# An Antibody on the Helices of a Kinase: A Study in Contacts

## The starting design and how it sits

The target was a serine/threonine protein kinase, or perhaps one domain of it. The binder was an antibody Fv, a heavy and a light variable domain. The structures and outcomes described here are computed, not measured: they are likely, but nobody has verified them.

Target: MSPSWKQFGIKAEFVERVKVKMKNPATKERIKGLLEGITKYDLQDRAKVRKWAKTFAKILNEPLTETQEDQLVNFIIAQKIDPNNMLHLIKLYTMFR

Starting heavy and light chains: VH: QVQLVQSGAEVKKPGSSVKVSCKASGGSFDDAIISWVRQAPGQGLEWMGWILPLFGMTNYAQKFQGRVIITADESSNTAYMELNSLKSEDTAVYYCAKLDFEFSDDDIYDYTSYFTIWGQGTMVTVSS VL: DIVLTQTPLSLPVSLGDQASISCRSSQSLQNSNGNKQLHWYLQKPGQSPKLLIYKVSNRASGVPDRFSGSGSGTDFTLKISRVEAEDLGVYFCSQSPHLDNFTFGAGTKLELK

Computed backbone of the complex, before any changes:
Amino acid sequence: MSPSWKQFGIKAEFVERVKVKMKNPATKERIKGLLEGITKYDLQDRAKVRKWAKTFAKILNEPLTETQEDQLVNFIIAQKIDPNNMLHLIKLYTMFR
Amino acid sequence: QVQLVQSGAEVKKPGSSVKVSCKASGGSFDDAIISWVRQAPGQGLEWMGWILPLFGMTNYAQKFQGRVIITADESSNTAYMELNSLKSEDTAVYYCAKLDFEFSDDDIYDYTSYFTIWGQGTMVTVSS
Amino acid sequence: DIVLTQTPLSLPVSLGDQASISCRSSQSLQNSNGNKQLHWYLQKPGQSPKLLIYKVSNRASGVPDRFSGSGSGTDFTLKISRVEAEDLGVYFCSQSPHLDNFTFGAGTKLELK
Repeated sequence: MSPSWKQFGIKAEFVERVKVKMKNPATKERIKGLLEGITKYDLQDRAKVRKWAKTFAKILNEPLTETQEDQLVNFIIAQKIDPNNMLHLIKLYTMFR
Repeated sequence: QVQLVQSGAEVKKPGSSVKVSCKASGGSFDDAIISWVRQAPGQGLEWMGWILPLFGMTNYAQKFQGRVIITADESSNTAYMELNSLKSEDTAVYYCAKLDFEFSDDDIYDYTSYFTIWGQGTMVTVSS
Repeated sequence: DIVLTQTPLSLPVSLGDQASISCRSSQSLQNSNGNKQLHWYLQKPGQSPKLLIYKVSNRASGVPDRFSGSGSGTDFTLKISRVEAEDLGVYFCSQSPHLDNFTFGAGTKLELK
């Protein structure tokens, strides 16, 4: 089955670079700090998700075009993520392996 | 094919601790949820906990909460299980195993999980 | 807590026999969406366990079709149509209704008469 993030136009090369950069413990801690306190309602707010995506990209030194921002926002909204639900986080993790 | 290779057998005294390693080879460790399961001699299997290395998430069986610490070092593709305050009842073979999840497209709660790849096991003997 | 009760605990057979192993759960393992949480593992002598059957009836990769699983609710069965020497060992049923609750049956030892 094709990964659902590819259907949103997200490139496999980008995903692999993110995975490699996330192995860095300091980068992980910065991303954890960024995600702290985010609610499921925040993750359905397109403006907030776009702002989060820009900050995430800056931390990872992965500049995004406006089209790439749109693709990430559309993907996140479609997942209907509840960050307090461990099953949602596991499912998200398994999409990217 | 991913393989899980564990550290060697250990003999420990009561009250001490043991740390068993589990190294993934032939594949990516970051794509795995690693679980620990033990088997006392002549007995069945007992789940201890799992780790999702990418998020640093762990989950422990209630019986072992407070005594077990599961960690991972992604750079070396190695997971660790540390069991503290050992007792003779902790004498067992300790396995690491890859925990796989299968999700439905329709419902996040329509999932299942099972252990697909097992390490060779590590005998830990606790005796005075 | 869910208890899995396997019967028999020991199953002596001759090669070529049909074998049947039961696993009974203290609570239903099938949710409202039909999600099946019952799995089977085989531990051959001196080896680690291996996944044999998942989701009640699905054979893991490389598992011969002489193995079949069935059941629903609280009653589950593993059958071997013709036992071969490589099938000897201990069979465990397992369930995982939650991320923090994995349980196993006590095991059924399949052994030669």

Residues are numbered sequentially along each chain shown, not by an antibody numbering scheme.

The heavy chain did most of the work. Its CDR-H3 residues Phe101, Phe103, Ile108, Tyr109 and Tyr111 lay against a helical stretch of the target centred on Leu87, Ile90 and Lys91. From CDR-H2, Trp50 and Met57 covered the target's Met86, and Leu52 and Leu54 rested on its Tyr93. Charges framed this greasy centre: heavy Asp31 paired with the target's Lys19, heavy Glu74 with Lys28, and heavy Asp100 with Arg97. The light chain contributed mainly Leu99, set against Met86, Leu87 and Ile90.

## Heavy and light loops over the helix

Trial 1 made three heavy-chain changes to the starting design: Asp30→Ser in CDR-H1, Leu54→Pro in CDR-H2 and Phe103→Leu in CDR-H3. Together they were predicted to weaken binding greatly, so the starting design remained the running best. Before the changes, Asp30 lay against the target's Lys23, Leu54 against Tyr93, and Phe103 against Leu87, Ile90 and Lys91. The model could not place the altered antibody with confidence, so its new contacts cannot be read. Lost aromatic surface at 103 may have contributed, but the three changes cannot be separated.

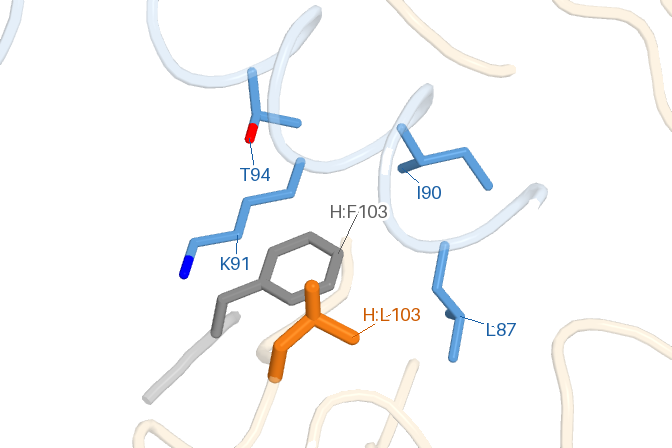
Heavy Phe103→Leu, with the variant laid onto the earlier design's pose: old side chain gray, new one orange, and target residues Leu87, Ile90, Lys91 and Thr94 blue. The close-ups each come from a single predicted structure, whose polar contacts are dashed; the text goes by what most predictions agree on, which may be fewer bonds.

Trial 2 changed heavy Gly56→Trp in CDR-H2. The modelled interaction became much stronger, and this design became the running best. Glycine had made no lasting contact with the target, whereas tryptophan lay across the target's Lys28 and Lys32. The likely reason is that a broad aromatic ring can cover the long carbon chains of lysines and sit favorably beside their positive charge. Nearby, Asp30 and Ala32 gave up backbone hydrogen bonds to the target's Tyr93, losses that the prediction evidently outweighed.

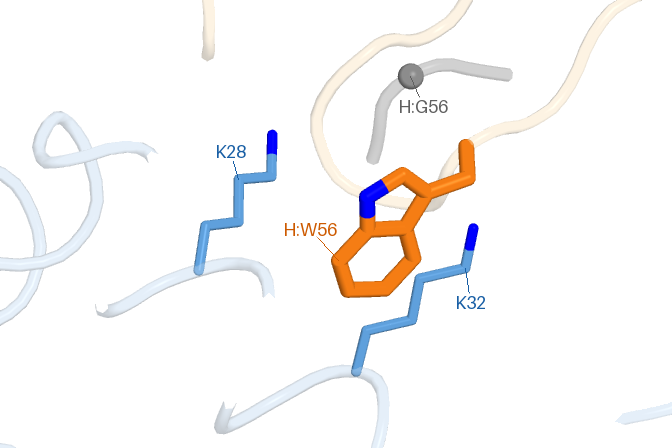
Heavy Gly56→Trp beside target residues Lys28 and Lys32.

Trial 3 combined heavy Leu52→Gly and Leu54→Gly in CDR-H2 with Phe101→Leu in CDR-H3. It was expected to be a much weaker binder, and the running best stood. Both leucines had rested on the target's Tyr93. Gly52 touched nothing consistently, while Gly54 offered only backbone hydrogen bonds to Lys28 and Tyr93. Leu101 moved from Ile90 to Leu87 and lost its backbone hydrogen bond to Arg97. The shared theme was probably lost hydrophobic surface, though no single change can be blamed.

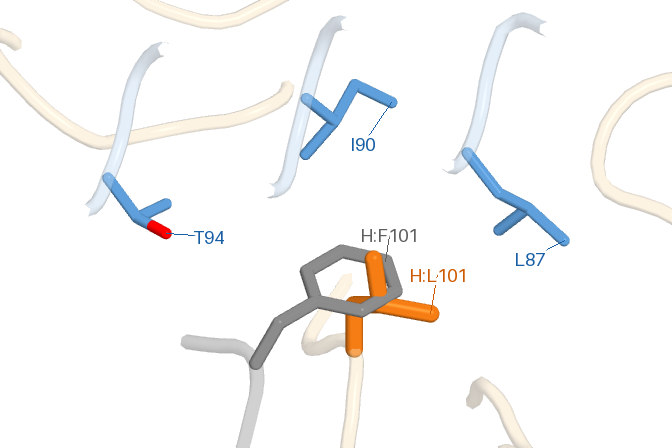
Heavy Phe101→Leu near target residues Leu87, Ile90 and Thr94.

Trial 4 joined two CDR-H3 changes, heavy Ser104→Gln and Tyr109→Phe, to light Leu99→Asn in CDR-L3. Predicted affinity fell sharply, and the running best was kept. Ser104 had only grazed the target's Lys91, but Tyr109 had hydrogen-bonded to Asn85 and lain on Leu87, and light Leu99 had covered Met86, Leu87 and Ile90. None of the three replacements held a lasting contact. Phenylalanine lacks tyrosine's hydroxyl, and asparagine is a polar substitute for a greasy leucine; either loss, or both, could have mattered.

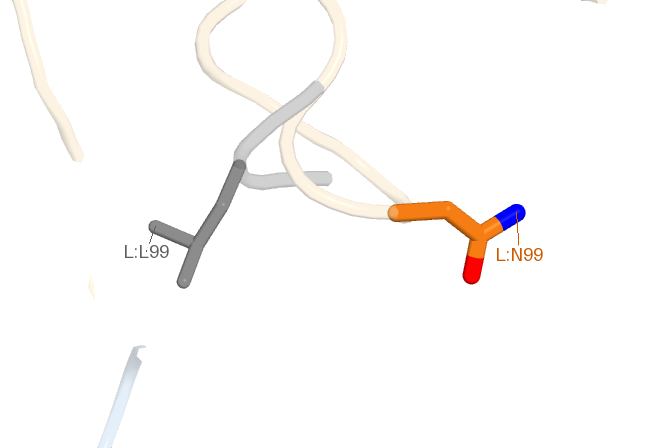
Light Leu99→Asn, with the old binder laid onto the new pose and no target residue close enough to be drawn.

## CDR-H1 and CDR-H2 beside the lysines

Trial 5 changed heavy Asp31→Leu in CDR-H1, and Asp100→Glu and Ile108→Val in CDR-H3. Predicted binding improved, and all three changes were carried forward in a new running best. Leu31 kept the backbone hydrogen bond to the target's Tyr93 and added side-chain contact with Lys19 and Tyr93. Glu100 preserved the salt bridge to Arg97, and Val108 still touched Leu87, His88 and Lys91. The clearest gain in contact was at Leu31, but the trial did not isolate its effect.

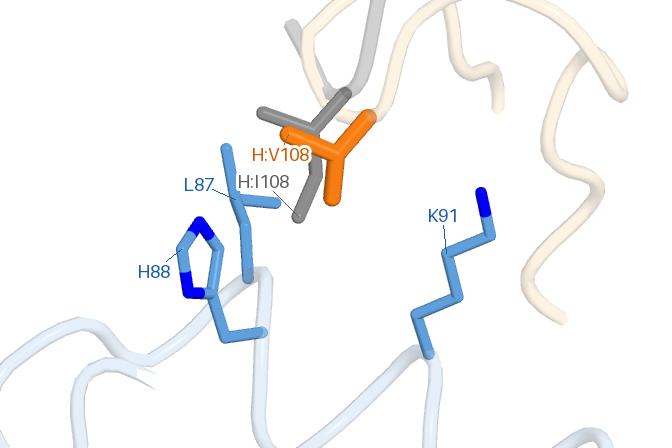
Heavy Ile108→Val against target residues Leu87, His88 and Lys91.

Trial 6 changed heavy Ser28→Asp, at the start of CDR-H1. The design was expected to be a weaker binder, so the running best did not change. Ser28 had only brushed the target's Lys23, and Asp28 made no lasting contact at all. Opposite charges might have been expected to attract here, yet no salt bridge formed; the contacts do not explain the size of the loss.

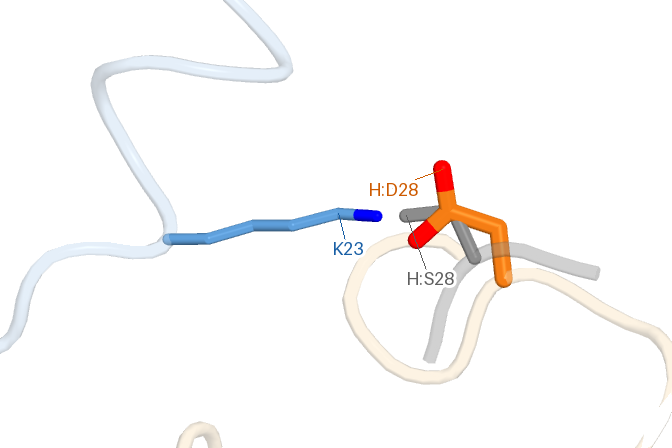
Heavy Ser28→Asp near target residue Lys23.

Trial 7 put larger aromatics into CDR-H1, heavy Ala32→Trp and Ile33→Phe, and changed Trp56→Glu in CDR-H2. The combination was predicted to weaken binding greatly, and the running best held. Trp32 lost the backbone hydrogen bond that Ala32 had made to the target's Tyr93, while Phe33 touched both Ile90 and Tyr93. Glu56 abandoned Lys28 and Lys32 without forming a salt bridge to either. Leu52 and Leu54 also lost contacts. Lost aromatic cover over the lysines probably contributed, but the added bulk in CDR-H1 may have too.

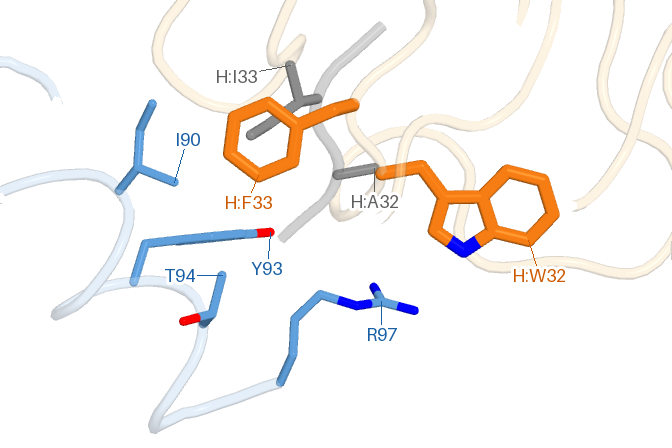
Heavy Ala32→Trp and Ile33→Phe near target residues Ile90, Tyr93, Thr94 and Arg97.

Trial 8 changed heavy Asp30→Phe in CDR-H1. Predicted binding was essentially unchanged, so the running best stayed in place. Asp30 had lain against the target's Lys23; Phe30 turned to Met22 and Lys28 instead. Leu52 meanwhile lost its contact with Ile90. The new hydrophobic contact seems to have roughly offset what was given up.

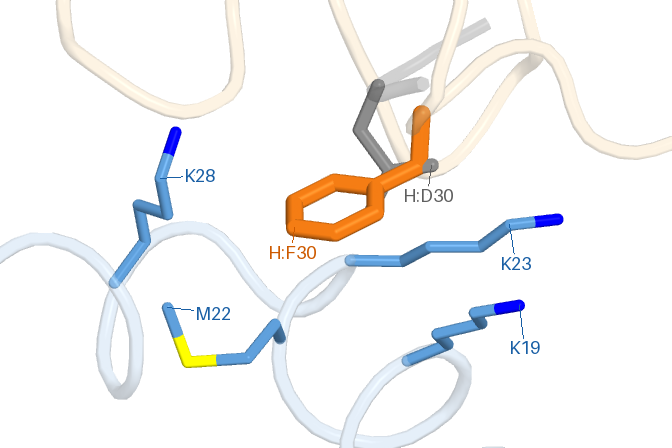
Heavy Asp30→Phe among target residues Lys19, Met22, Lys23 and Lys28.

Trial 9 changed heavy Phe55→Leu in CDR-H2. The modelled interaction was about as strong as before, and the running best was retained. Phe55 had reached the target's Leu89, Leu92 and Tyr93, while the smaller Leu55 kept only Leu89. Elsewhere, Leu54 gained contact with Met22 and heavy Asn77 hydrogen-bonded to Lys23, as Leu52 let go of Ile90. Leucine is still hydrophobic, which may be enough at this position.

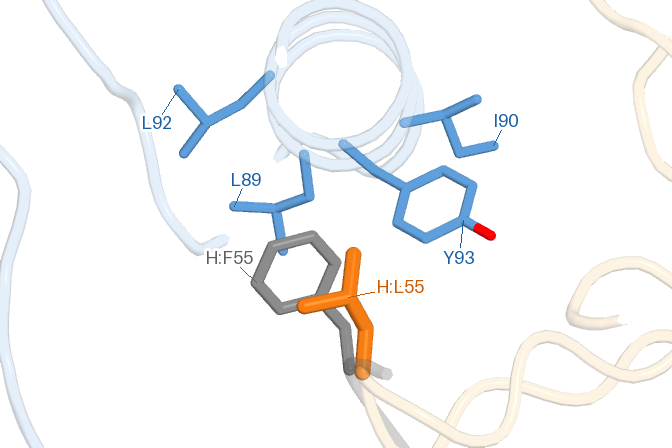
Heavy Phe55→Leu near target residues Leu89, Ile90, Leu92 and Tyr93.

Trial 10 changed heavy Met57→Ile, also in CDR-H2. No real shift in affinity was predicted, and the running best remained. Methionine and isoleucine both rested on the target's Met86 and Leu89, and the change brought a hydrogen bond from Asn77 to Lys23. One greasy side chain had replaced another, which probably explains the tie.

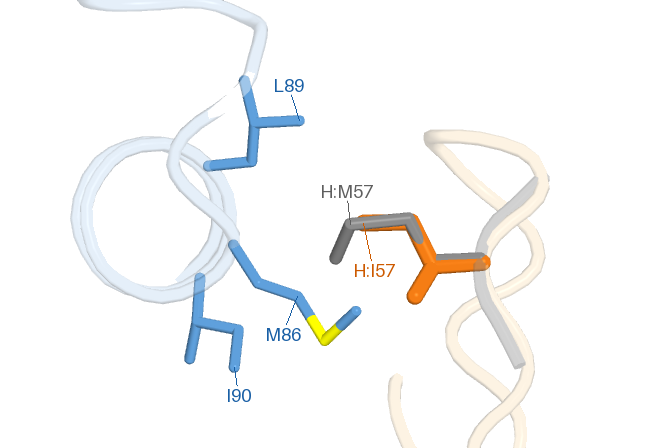
Heavy Met57→Ile against target residues Met86, Leu89 and Ile90.

Trial 11 returned to CDR-H1 with heavy Asp30→Tyr. Predicted affinity neither rose nor fell appreciably, and the running best was not replaced. As phenylalanine had done, tyrosine exchanged Lys23 for Met22 and Lys28, and Leu52 again lost Ile90. The added hydroxyl formed no hydrogen bond to the target, in keeping with the similar result for the two aromatics.

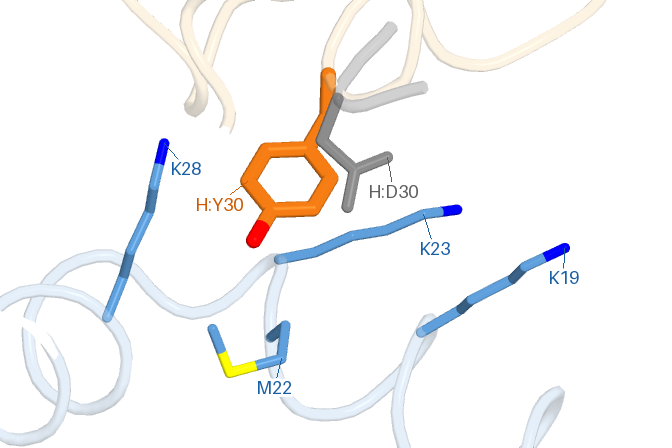
Heavy Asp30→Tyr among target residues Lys19, Met22, Lys23 and Lys28.

## CDR-H3 aromatics and the neighbouring loops

Trial 12 changed heavy Phe101→His in CDR-H3. It was predicted to weaken binding, leaving the running best as it was. His101 kept both the contact with the target's Ile90 and the backbone hydrogen bond to Arg97, but Phe103 lost Leu87 and Leu52 lost Ile90. Histidine is more polar than phenylalanine, so it was probably a poorer partner for greasy Ile90.

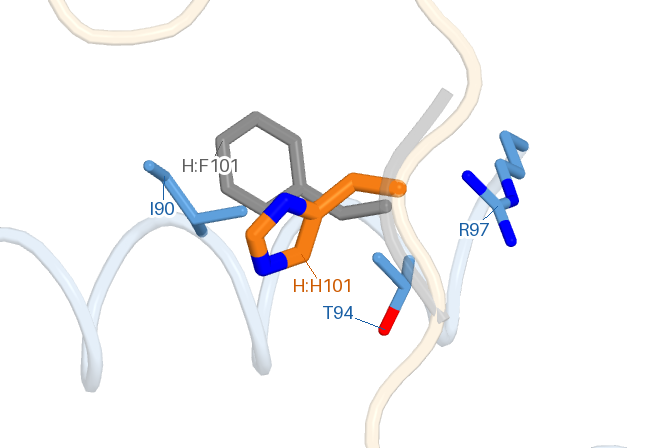
Heavy Phe101→His near target residues Ile90, Thr94 and Arg97.

Trial 13 changed heavy Tyr111→Val, farther along CDR-H3. The design was expected to be a much weaker binder, and the running best survived. Tyr111 had rested firmly on the target's Leu87, which Val111 only grazed. Heavy Ile33 lost Tyr93, Phe55 lost Leu92 and light Leu99 lost Met86, although a few new contacts appeared elsewhere. Valine was probably too small to replace tyrosine's broad ring.

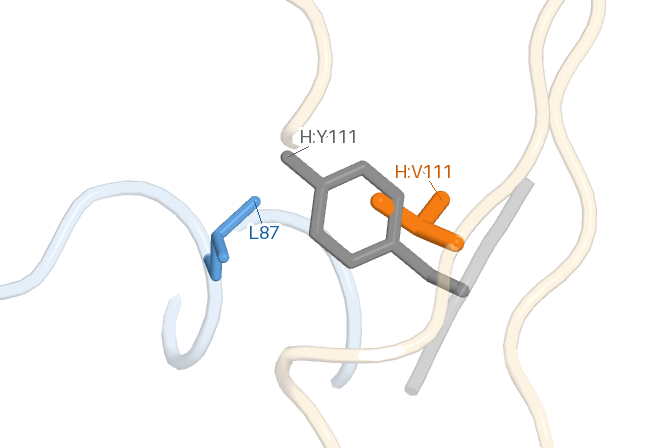
Heavy Tyr111→Val beside target residue Leu87.

Trial 14 changed heavy Trp56→Gly in CDR-H2. Predicted binding was reduced, and the running best kept its tryptophan. Without that side chain, contact with the target's Lys28 and Lys32 vanished. Pro53 also lost its backbone hydrogen bond to Lys28, and Phe55 let go of Leu89 and Leu92. This reversed the change of trial 2 in an altered background, and it again suggested that aromatic cover over the lysines was useful.

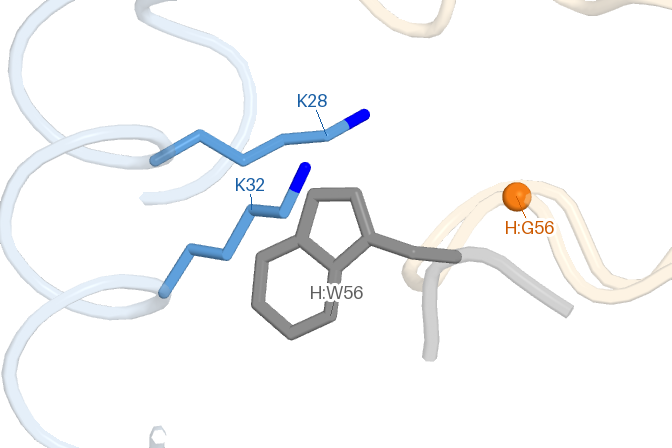
Heavy Trp56→Gly beside target residues Lys28 and Lys32.

Trial 15 combined heavy Leu31→Ala in CDR-H1 with Trp50→Met and Phe55→Met in CDR-H2. The modelled interaction got weaker, so the running best stood. Ala31 kept its backbone hydrogen bond to the target's Tyr93 but lost the side-chain contacts with Lys19 and Tyr93. Met50 kept Met86 but not Ile90, and Met55 kept only Leu89. Asp30 gained a salt bridge to Lys28, which did not rescue the prediction. Reduced hydrophobic and aromatic contact is a plausible cause, shared among the three changes.

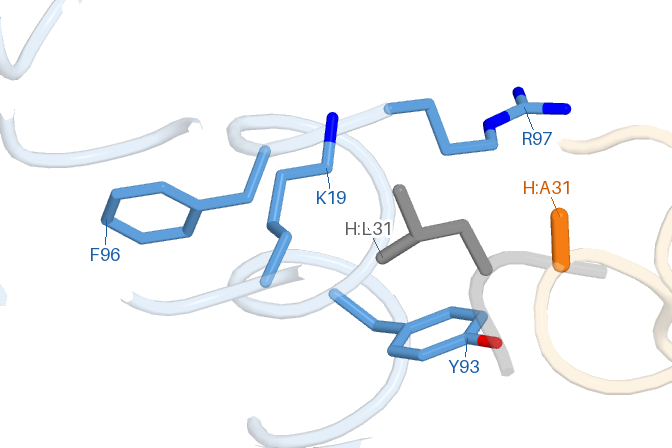
Heavy Leu31→Ala near target residues Lys19, Tyr93, Phe96 and Arg97.

Trial 16 changed heavy Ala32→Gly in CDR-H1. It was predicted to strengthen binding and supplied a new running best. This happened even though residue 32 lost its backbone hydrogen bond to the target's Tyr93 and was left only skimming it. In exchange, the backbone of Phe29 and the side chain of Asn77 each hydrogen-bonded to Lys23. The Asn77 bond had also appeared in trials 9 and 10 without a predicted gain, so the contacts explain this improvement only in part.

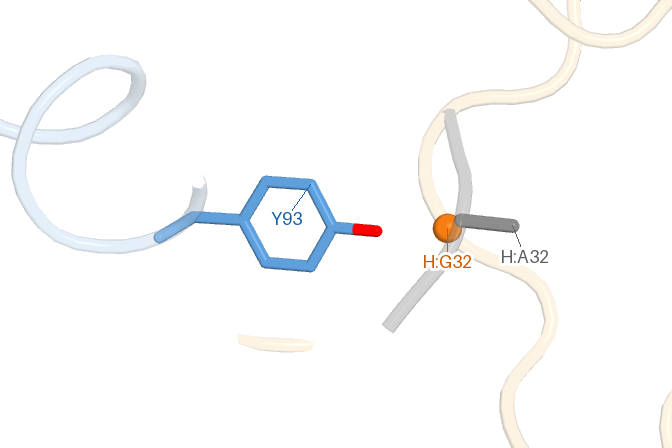
Heavy Ala32→Gly near target residue Tyr93.

## The acidic stretch of CDR-H3

Trial 17 changed heavy Asp106→His in CDR-H3. Predicted binding was unchanged, and the running best was kept. Asp106 had only skimmed the target's Lys91, and His106 made no lasting contact. Phe29 gained contact with Lys23. With so little touching the target at 106 before or after, a neutral result is unsurprising.

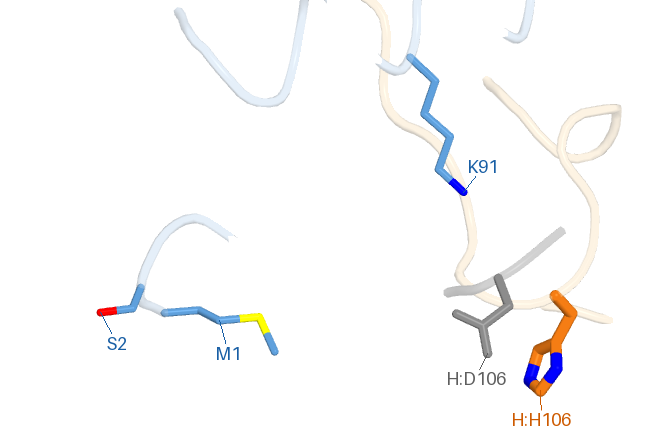
Heavy Asp106→His near target residues Met1, Ser2 and Lys91.

Trial 18 changed the adjacent heavy Asp105→Gln. Predicted affinity stayed about level, and the running best was again retained. Asp105 had brushed the target's Lys91; Gln105 brushed Lys91 and Met1. Removing the negative charge cost little, probably because the aspartate had formed no salt bridge.

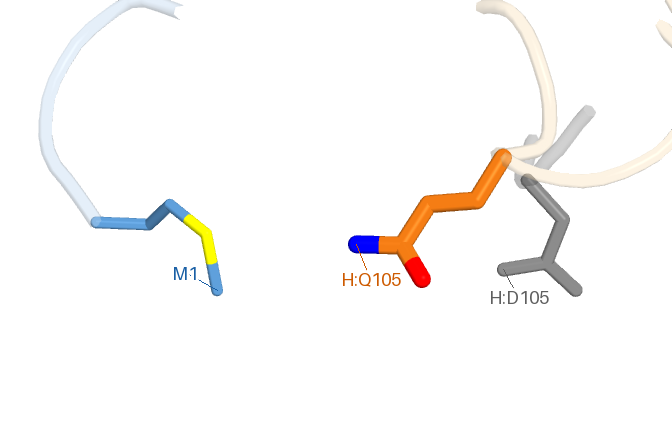
Heavy Asp105→Gln near target residue Met1.

## The final design

The overall best was the design from trial 16. It differed from the start by five heavy-chain changes: Asp31→Leu, Ala32→Gly, Gly56→Trp, Asp100→Glu and Ile108→Val. It was predicted to bind much more strongly than the starting design, in a confidently modelled pose.

Final heavy and light chains: VH: QVQLVQSGAEVKKPGSSVKVSCKASGGSFDLGIISWVRQAPGQGLEWMGWILPLFWMTNYAQKFQGRVIITADESSNTAYMELNSLKSEDTAVYYCAKLEFEFSDDDVYDYTSYFTIWGQGTMVTVSS VL: DIVLTQTPLSLPVSLGDQASISCRSSQSLQNSNGNKQLHWYLQKPGQSPKLLIYKVSNRASGVPDRFSGSGSGTDFTLKISRVEAEDLGVYFCSQSPHLDNFTFGAGTKLELK

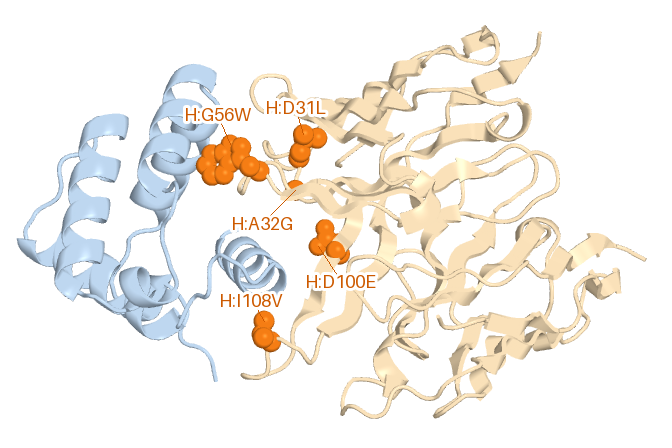
The whole final complex, with the target pale blue, the binder pale orange, and the side chains that differ from the start shown as orange spheres.

## What this target wants from a binder

The predictions favor a broad hydrophobic surface over the target's Met86–Tyr93 stretch, with aromatic cover on the lysines beside it. The clearest position is heavy 56: tryptophan over Lys28 and Lys32 was favored, glycine was weaker in both directions of the test, and glutamate fared badly within a group.

In CDR-H3, position 111 wants a large aromatic for Leu87, and position 101 favors phenylalanine over histidine against Ile90. The losses in grouped trials also advise caution about trimming heavy 52, 54 and 103, removing the hydroxyl at heavy 109, or making light 99 polar, though none of these was tested alone. An acid at heavy 100 is worth keeping for Arg97; both aspartate and glutamate formed that salt bridge.

Other positions are more forgiving. Heavy 57 accepted methionine or isoleucine, heavy 55 accepted phenylalanine or leucine, and heavy 30 accepted aspartate, phenylalanine or tyrosine. Heavy 105 and 106 tolerated losing their negative charges. At heavy 32, glycine was favored over alanine, while tryptophan appeared only in a much weaker group. Leucine at heavy 31 is a reasonable choice, but its benefit was never isolated.

The main thing to avoid is adding an acid simply because a lysine is near. Aspartate at heavy 28 and glutamate at heavy 56 formed no salt bridge, and neither design was predicted to improve.